Side-chain replacements in a minibinder against an oxidoreductase

The target is an oxidoreductase, or possibly one domain of it. Its site combines a largely nonpolar helix face with neighboring loops and several glutamates.

Target sequence: MAIKPGRLGIGIIGAGKVGAVLGAALRGAGHTVVGVSAVSEASKERAELLLPGVPVLEVGDIVERSELVLLAVPDDALPGLVSGLGAMNAWQVGQLVAHTSGRFGTGVLAPVKAAGGIPLALHPAMTFTGMSLDLARLADASFGVTAEPAMLPIAQALVMEMGAEPVVIAEADRVLYHAALAHSANHMVTLVAQAAQILGDIGVEAPNQLLGPLLRAALENALTSGESALTGPVARGDMGTVAAHAAALREHALDTGASDIVDAYLAMSGVTASRAARRRLLSAEAYLGVQAALLPDGEPGTGLPGA

Starting binder, with 71 residues and two helices: MTKEERRKKMREEIIKELKKNSKESKKTMKELKKIIKKSDLDKKEKKKIKLEIYSKYLKFAIKIIRRLRKG

The predicted pose of the binder on its target:
């Protein structure tokens, strides 16, 4: 196949939401996508839409034809796929092999390195729909990139060509990096769903419309001002309001038969109080009062003398 | 020499060639980034110039890797 000078022949392993979109972005930068693997009908349809004219091939054929192999597979499949291809002697000297996992660095690609290849880890820190809208979202996104120092400029260049911003993440920091993204973006989905459930349970017809402006402003303030944007009854030391919330949510848990909302509220309120106290937004007395308000009635709290 | 030893040696040569040229490229890249940062160009224009710099490096790296893979 005739590949343009200075451009890569790229194979996409996995036509899920991430692989198809990143393949399309690289093709838009002038690279050639030489093949894509897609097993389900949904992934075949996605590949046809986002990577028109790219043949659907078996994994081994893609690896054989590619100068860059992009592994966009689930985290639990990645080690076995890489080691299996290594056992078949499929990896090539000088071959670029990138994966899109947030959890793994380049260590998972040790069989590629052993074969003389060049491991890269390129994690898009964004939520994918698997549709062309994602291509526009890449311009606002960051990638967590990990590679050997001599290879980092290659990883950074690929990310820049996809329209995104590379952020270098050390191998040892990968798991904590991924946990930080999950703790913010993924747990926020759960938080919003829980709030919407409460509002729906009390008869609010369109909970997300009520919540939307509040949540967008809160998020913007948190990103701009950090913990100095902490607000609400916990951050103010409003023990009475906190106690009323905790009691109402415990009753709600009894009514629904599920405690996930109240458990999350109590845990996050306790952490919020601790962080507010560390930043001196909350006095030690107010902190202890808030912690006591989170406890069920009749449990020991701040009432112990001589403390 | 085993097949595994040949592959390791070839990879080391690729890394060596990329390192050999990266000191000069890194110095040029650092100077250009300083000029771009101090400019009155907007954020969109700065990103476009950074992309051009990184794309040129990628073309260079592809050339080196292809040469060494041939032989």
């Amino acid at each position: 196949m005739a590949i343009k000078p200075g451009r890569l022949g790229i194979g996409i392993i996995g036509a899920g939401k991430v692989g198809a979109v990143l393949g399309a972005a690289l093709r838009g930068a002038g690279h050639t996508v030489v093949g894509v693997s897609a097993v389900s009908e949904a992934s075949k349809e996605r590949a046809e839409l986002l990577l028109p004219g790219v043949p659907v091939l078996e994994v081994g054929d893609i690896v054989e034809r590619s100068e860059l192999v992009l592994l966009a597979v689930p985290d639990d499949a990645l080690p076995g796929l890489v080691s299996g291809l290594g056992a078949m002697n499929a990896w090539q000297v000088g071959q670029l092999v990138a994966h899109t996992s947030g959890r793994f660095g380049t260590g998972v690609l040790a069989p590629v390195k052993a074969a003389g290849g060049i491991p890269l880890a390129l994690h898009p820190a964004m939520t994918f729909t698997g549709m062309s809208l994602d291509l526009a979202r890449l311009a606002d996104a960051s990638f967590g990139v990990t590679a050997e120092p001599a290879m980092l400029p290659i990883a950074q260049a690929l990310v820049m060509e996809m329209g995104a911003e590379p952020v270098v993440i050390a191998e040892a920091d990968r798991v904590l990096y991924h946990a930080a993204l999950a703790h913010s973006a993924n747990h926020m989905v759960t938080l919003v769903a829980q709030a919407a459930q409460i509002l729906g349970d009390i008869g609010v017809e369109a909970p997300n419309q009520l919540l939307g402006p509040l949540l967008r402003a809160a998020l913007e303030n948190a990103l701009t001002s950090g913990e100095s944007a902490l607000t609400g009854p916990v951050a103010r030391g409003d023990m009475g309001t906190v106690a009323a919330h905790a009691a109402a949510l415990r009753e709600h848990a009894l009514d629904t038969g599920a405690s996930d909302i109240v458990d999350a509220y109590l845990a996050m309120s306790g952490v919020t109080a601790s962080r507010a106290a560390r930043r001196r937004l909350l006095s030690a007395e107010a902190y202890l009062g808030v912690q006591a308000a989170l406890l069920p009635d009749g449990e020991p709290g701040t009432g112990l003398p001589g403390a | 020499m085993t097949k595994e030893e040949r592959r390791k040696k070839m990879r080391e040569e690729i890394i060596k060639e990329l390192k050999k040229n990266s000191k000069e490229s890194k110095k040029t890249m650092k100077e250009l980034k300083k000029i771009i940062k101090k400019s009155d160009l907007d954020k969109k224009e700065k990103k476009k110039i950074k992309l051009e710099i990184y794309s040129k490096y990628l073309k260079f790296a592809i050339k080196i890797i292809r040469r060494l893979r041939k032989g």

All structures here are predicted, and every binding outcome is inferred from them without measurement. Each trial modifies the template, meaning the best design so far. Residues belong to the binder unless identified as the target's.

Trial 1 is p.Lys19Arg + p.Ala61Val, at residues resting on target Ala150 and Ile154, respectively. According to the prediction, the binder becomes no better or worse at holding the target, so the template stays. Both new residues keep those partners, while Arg11 loses its links to target Gly117 and Glu148, which may therefore be dispensable.

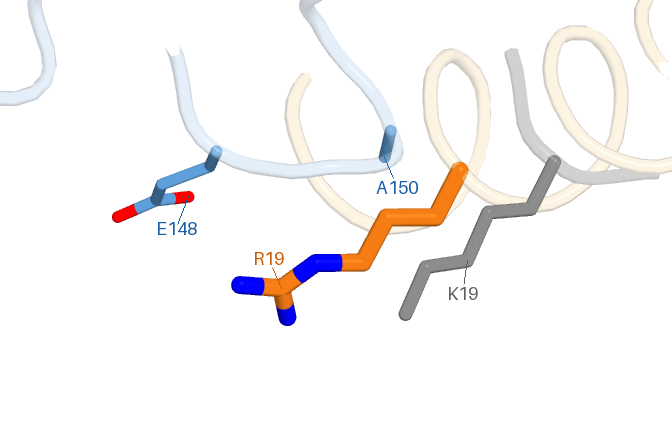
Close-up of p.Lys19Arg with target Glu148 and Ala150, showing the old side chain in gray, the new in orange and target residues in blue. The close-ups each come from a single predicted structure, whose polar contacts are dashed; only those that persist from model to model count as bonds in the text.

Trial 2 is p.Lys50Tyr + p.Tyr54Asp + p.Leu58Asp + p.Ile65Met. Lys50 grazes target Met160 and Glu165, Tyr54 and Leu58 together cover target Gln156, Ala157 and Met160, and Ile65 meets target Gly94 and Ile118. Following these replacements, the target is expected to be bound far worse than by the template. The binder sits differently, and none of the new residues makes lasting contact. Aspartates probably suit this nonpolar face poorly, though their effect is not isolated.

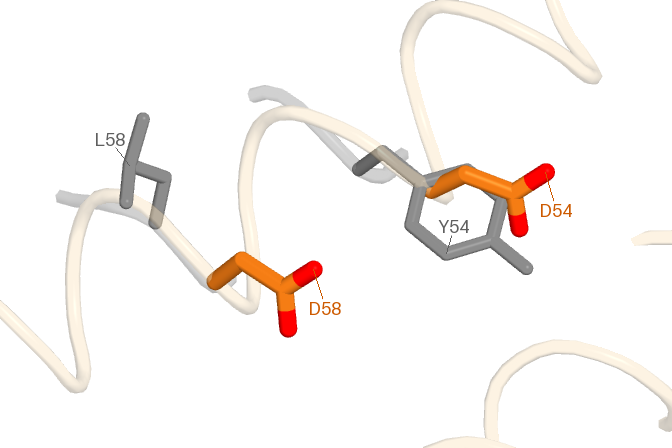
Overlay of the old and new side chains for p.Tyr54Asp + p.Leu58Asp.

Trial 3 is p.Lys50Gln + p.Leu51Ala + p.Ile62Arg + p.Arg69Tyr. Beside the loosely engaged Lys50, Leu51 lies on target Met160 and Glu161. Ile62 covers target Gly6 to Leu8, and Arg69 hydrogen-bonds to target Gln92 and Val93. The predicted outcome is a greatly destabilized complex. No reliable arrangement emerges, so contacts cannot identify the cause.

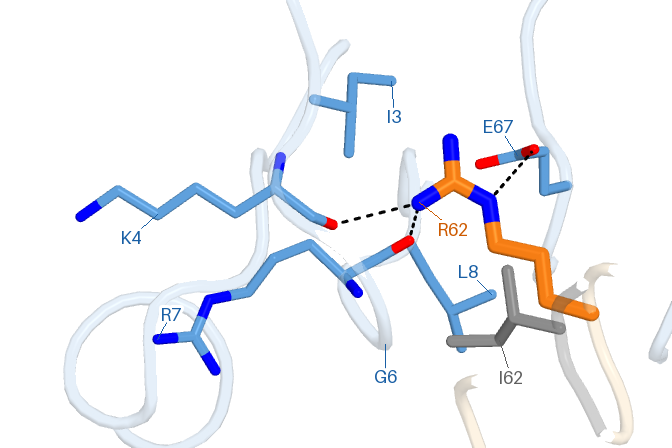
Close-up of p.Ile62Arg with target Gly6, Arg7 and Leu8.

Trial 4 is p.Arg7Phe + p.Met10Ile + p.Ile14Leu + p.Lys59His. The first three positions gather around target Val93, Ile14 only loosely, while Lys59 touches target Gly6. With these in the binder, predicted affinity holds, and the template stays. Phe7, Ile10 and His59 retain those partners and Leu14 settles against target Ile118, suggesting fairly tolerant positions.

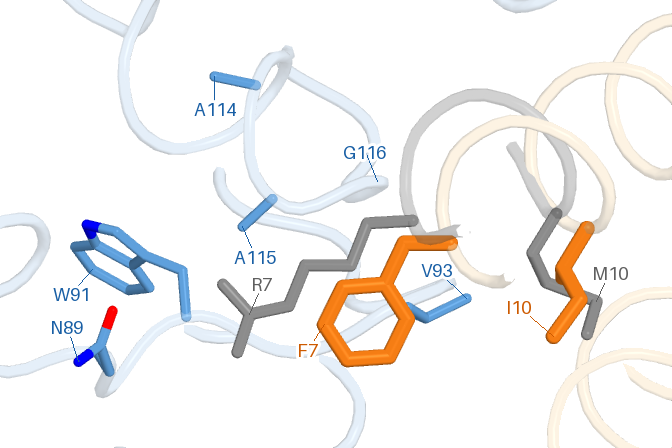
Close-up of p.Arg7Phe + p.Met10Ile with target Val93 and Ala115.

Trial 5 is p.Leu18Lys + p.Ser55Tyr + p.Ile65Leu + p.Arg66Lys. Leu18 touches target Met151, Ser55 hydrogen-bonds to target Glu161, Ile65 meets target Gly94 and Ile118, and Arg66 pairs with target Glu67. In this variant, the modelled interaction is greatly weakened, and the binder cannot be placed with confidence. Charge at position 18 or bulk at 55 could be responsible.

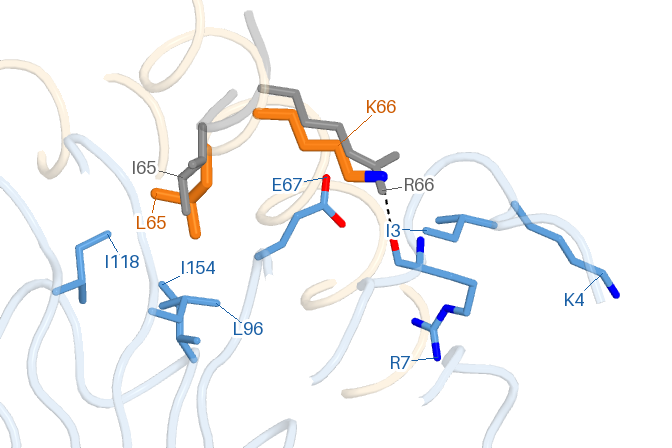
Close-up of p.Ile65Leu + p.Arg66Lys with target Arg7, Glu67 and Ile118.

Trial 6 is p.Lys19Glu + p.Lys59Met, replacing lysines that lie against target Ala150 and Gly6. Engineered into the template, the pair preserves predicted binding and is not carried forward. Both contacts persist, so neither appears to need a positive charge.

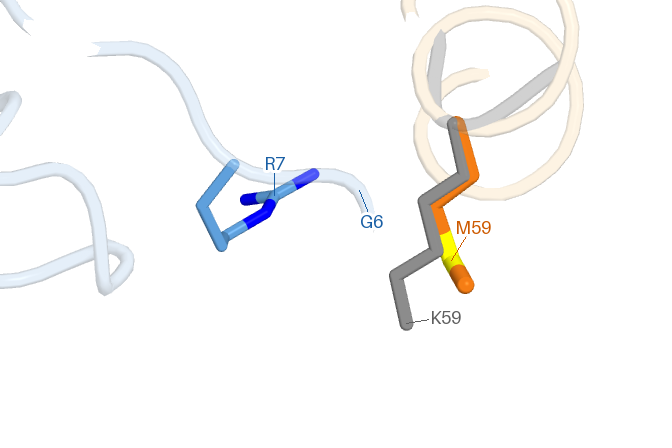
Close-up of p.Lys59Met with target Gly6 and Arg7.

Trial 7 is p.Arg11Tyr + p.Ser25Asn + p.Lys50Arg + p.Ser55Thr. Arg11 bonds to target Gly117 and Glu148 but sits near the like charge of target Lys113. Ser25 has no stable partner, Lys50 grazes target Met160 and Glu165, and Ser55 bonds to target Glu161. According to the prediction, the binder holds the target better, and this variant becomes the template. Tyr11 rests on target Gly116, Asn25 brushes target Pro153, and Thr55 keeps the hydrogen bond. Arg50 lies along target Met160 and forms a salt bridge with target Glu165. That bridge and relief of repulsion at position 11 may both contribute.

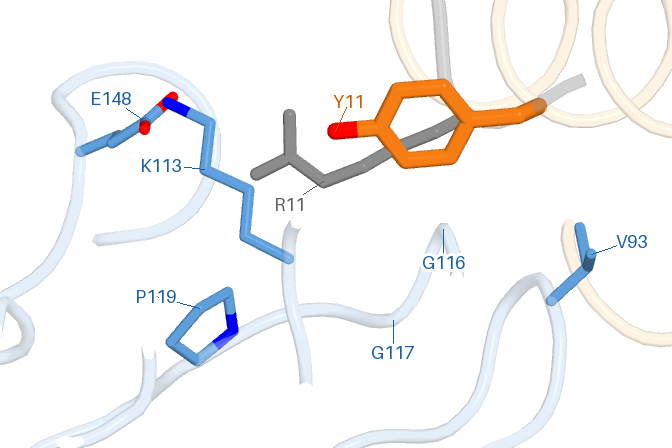
Close-up of p.Arg11Tyr with target Lys113, Gly116 and Glu148.

Trial 8 is p.Tyr11Arg + p.Leu51Ala + p.Leu58Ile + p.Arg66Lys. Tyr11 touches target Gly116, Leu51 target Met160 and Glu161, and Leu58 target Ala157, while Arg66 bonds to target Lys4, Arg7 and Glu67. Following these replacements, the target is expected to be bound about as well as by the template, which stays. Arg11 regains its polar links, Ala51 retains only target Met160, Ile58 adds target Leu158, and Lys66 keeps the salt bridge. Gains and losses may cancel.

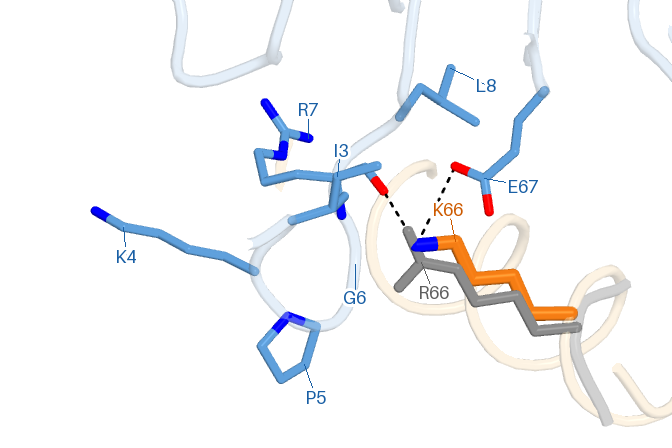
Close-up of p.Arg66Lys with target Lys4, Arg7 and Glu67.

Trial 9 is p.Asn21Leu + p.Ser22Ala. Asn21 has no lasting contact, and Ser22 touches target Ala150. The predicted outcome is a more stable complex, and both replacements enter the template. Ala22 meets target Ala150 and Pro153, while Leu21 remains unengaged. Alanine plausibly suits this nonpolar patch, and both new residues generally favor a helix more than the old ones.

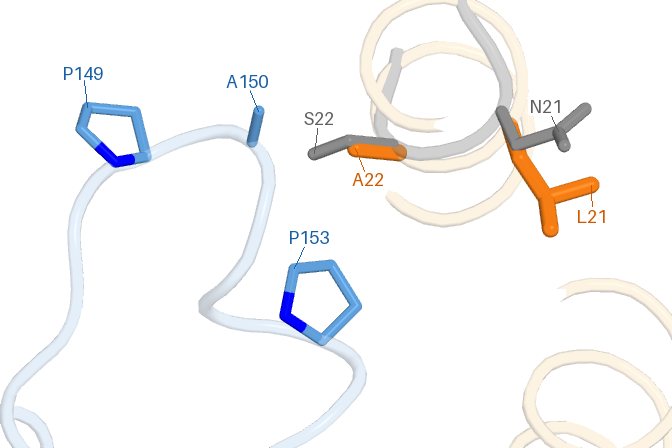
Close-up of p.Asn21Leu + p.Ser22Ala with target Pro149, Ala150 and Pro153.

Trial 10 is p.Arg7Trp + p.Lys47Trp + p.Arg50Leu + p.Tyr57Ile. Binder Arg7 touches target Val93, Lys47 hydrogen-bonds to the target backbone at Ala139 and Gly163, Arg50 pairs with target Glu165, and Tyr57 covers target Pro153 and Ile154. With these in the binder, predicted affinity falls. Trp7 keeps its partner and Trp47 spreads over the surface, but Leu50 and Ile57 hardly reach it. The added packing may not repay the lost hydrogen bonds and salt bridge.

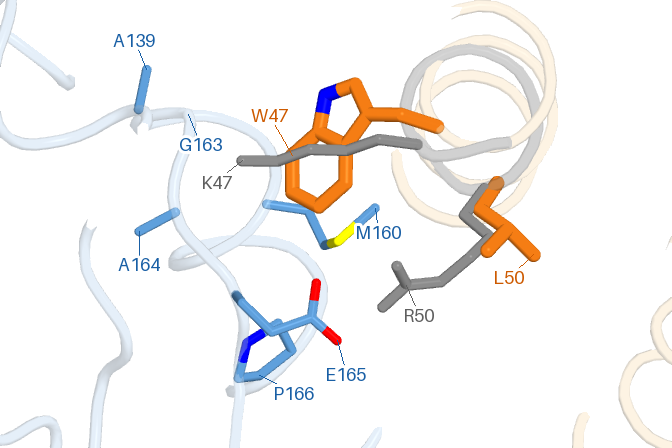
Close-up of p.Lys47Trp + p.Arg50Leu with target Met160, Gly163 and Glu165.

Trial 11 is p.Leu18Asn + p.Lys47Arg + p.Leu51Phe + p.Ala61Asn. Leu18 and Ala61 touch target Met151 and Ile154, Lys47 bonds to the target backbone, and Leu51 covers target Met160 and Glu161. In this variant, the computed interaction is much weaker. Arg47 gains a salt bridge to target Glu165 and Phe51 keeps its partners, but Thr55 loses its bond to target Glu161. Both asparagines lie against nonpolar residues, where shedding water from an amide is probably costly.

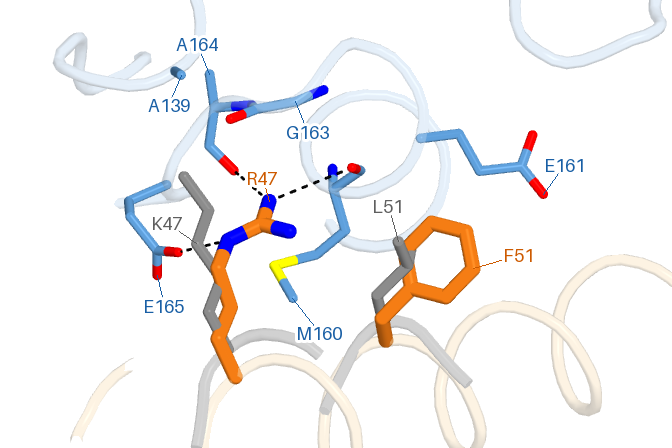
Close-up of p.Lys47Arg + p.Leu51Phe with target Met160, Glu161 and Glu165.

Trial 12 is p.Leu51Met + p.Ile65Lys. Leu51 lies on target Met160 and Glu161, and Ile65 on target Gly94. Engineered into the template, the pair greatly loosens predicted binding. Met51 keeps its contacts and Lys65 hydrogen-bonds to the backbone of target Gly94, but Ala61 and Arg69 lose packing. Since position 51 accepts alanine in trial 8, a poorly accommodated charge at 65 is the likelier cause.

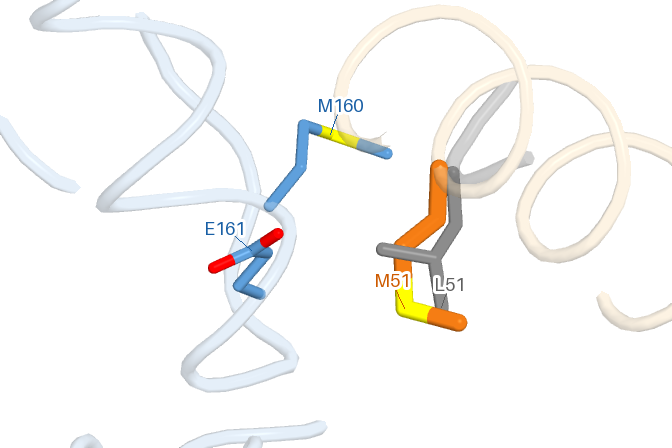
Close-up of p.Leu51Met with target Met160 and Glu161.

Trial 13 is p.Lys47Tyr + p.Arg50Gln + p.Leu51Met + p.Tyr54Glu. Lys47 bonds to the target backbone, and the other three surround target Met160. According to the prediction, the binder becomes far worse at holding the target. Its placement is uncertain, but as in trial 2, an acid replacing the ring at position 54 is a plausible cause.

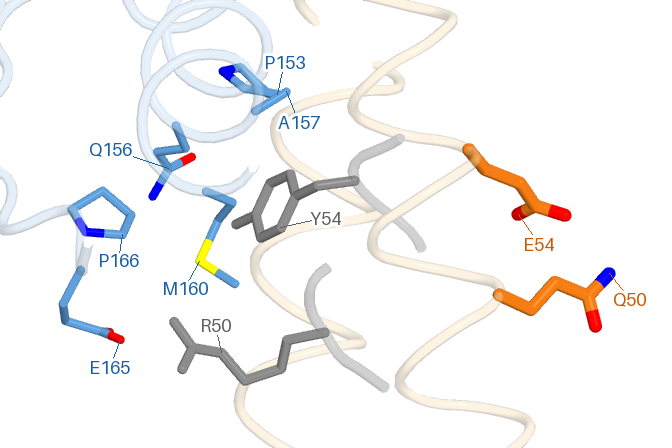
Overlay of p.Arg50Gln + p.Tyr54Glu with target Gln156, Ala157, Met160 and Glu165.

Trial 14 is p.Ala22Trp + p.Lys47Val + p.Tyr57Val + p.Arg69Asn. Ala22 and Tyr57 share target Pro153, while Lys47 and Arg69 hydrogen-bond to target loops at either end of the site. Following these replacements, the target is expected to be bound far worse than by the template. There is no dependable structure to inspect, though crowding at 22 or shorter reach at 47 and 69 could matter.

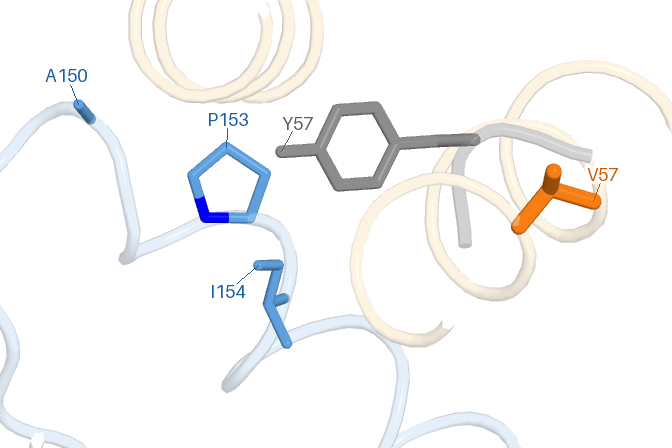
Overlay of p.Tyr57Val with target Ala150, Pro153 and Ile154.

Trial 15 is p.Tyr57Phe + p.Leu58Ile. Tyr57 covers target Pro153 and Ile154, and Leu58 meets target Ala157. The predicted outcome is a complex of about equal stability, so the template stays. Phe57 keeps the ring's contacts, suggesting the hydroxyl is unnecessary, and Ile58 adds target Leu158 without evident benefit.

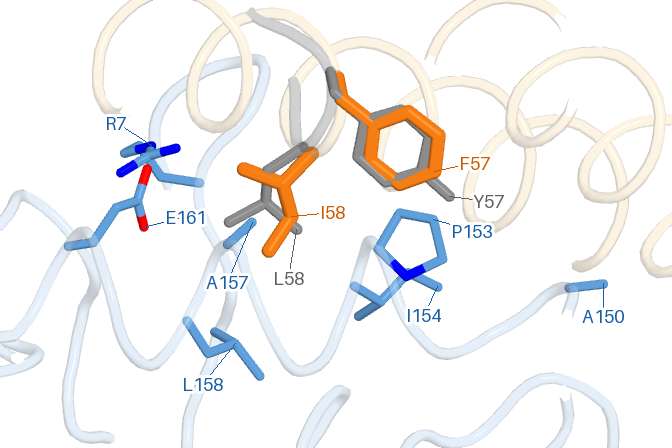
Close-up of p.Tyr57Phe + p.Leu58Ile with target Pro153, Ile154, Ala157 and Leu158.

Trial 16 is p.Met10Ile + p.Lys19Thr + p.Ile35Ala + p.Tyr57Leu. Met10 touches target Val93, Lys19 target Ala150, and Tyr57 target Pro153 and Ile154, while Ile35 has no steady partner. With these in the binder, predicted affinity rises, and all four are kept. Ile10 retains its contact, Thr19 only skims its partner, Ala35 stays unengaged, and Leu57 meets only target Pro153. These contacts do not explain the gain.

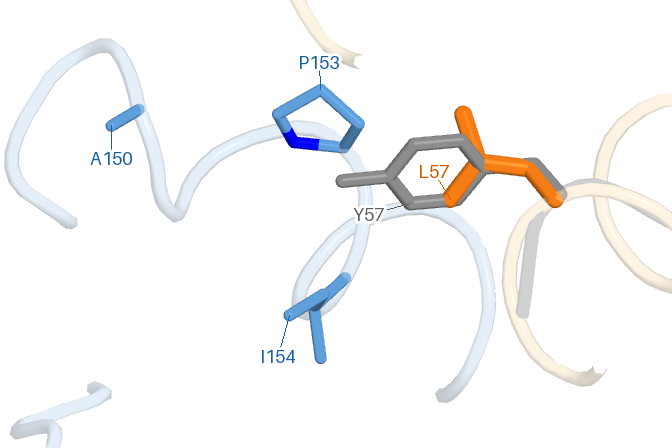
Close-up of p.Tyr57Leu with target Ala150, Pro153 and Ile154.

The best design combines trials 7, 9 and 16. It has a confidently modelled interface and is predicted to bind far better than the starting binder.

Final sequence: MTKEERRKKIYEEIIKELTKLAKENKKTMKELKKAIKKSDLDKKEKKKIRLEIYTKLLKFAIKIIRRLRKG

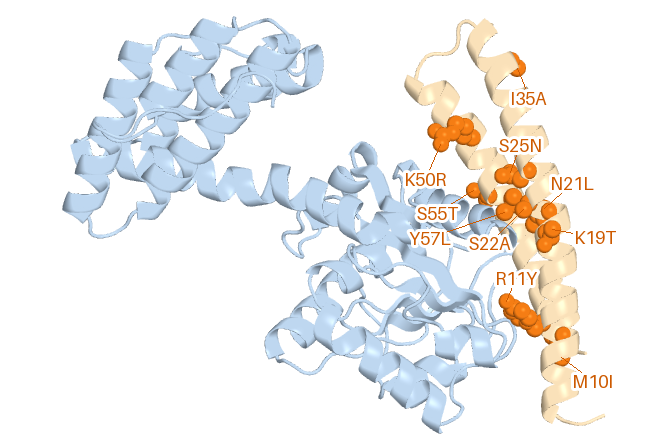
The whole final complex, with the target pale blue, the binder pale orange and side chains differing from the start as orange spheres.

The predictions favor a second helix with a nonpolar center: Leu51, Tyr54, Leu57, Leu58 and Ala61 against the target helix, and Ile62 and Ile65 against its loops. The first helix adds Ile15, Leu18 and a small Ala22 around target Ala150 to Ile154, with an uncharged Tyr11 on target Gly116. Long basic side chains flank the center, with Lys47 and Arg69 reaching the target backbone and Arg50 and Arg66 pairing with target Glu165 and Glu67. A small hydroxyl-bearing residue at 55 meets target Glu161.

Positions 10, 19 and 59 appear tolerant. The predictions disfavor combinations that put charged or amide side chains at 18, 54, 58, 61, 62 or 65, or remove the basic residues at 47, 50 or 69, although no trial tests these replacements singly.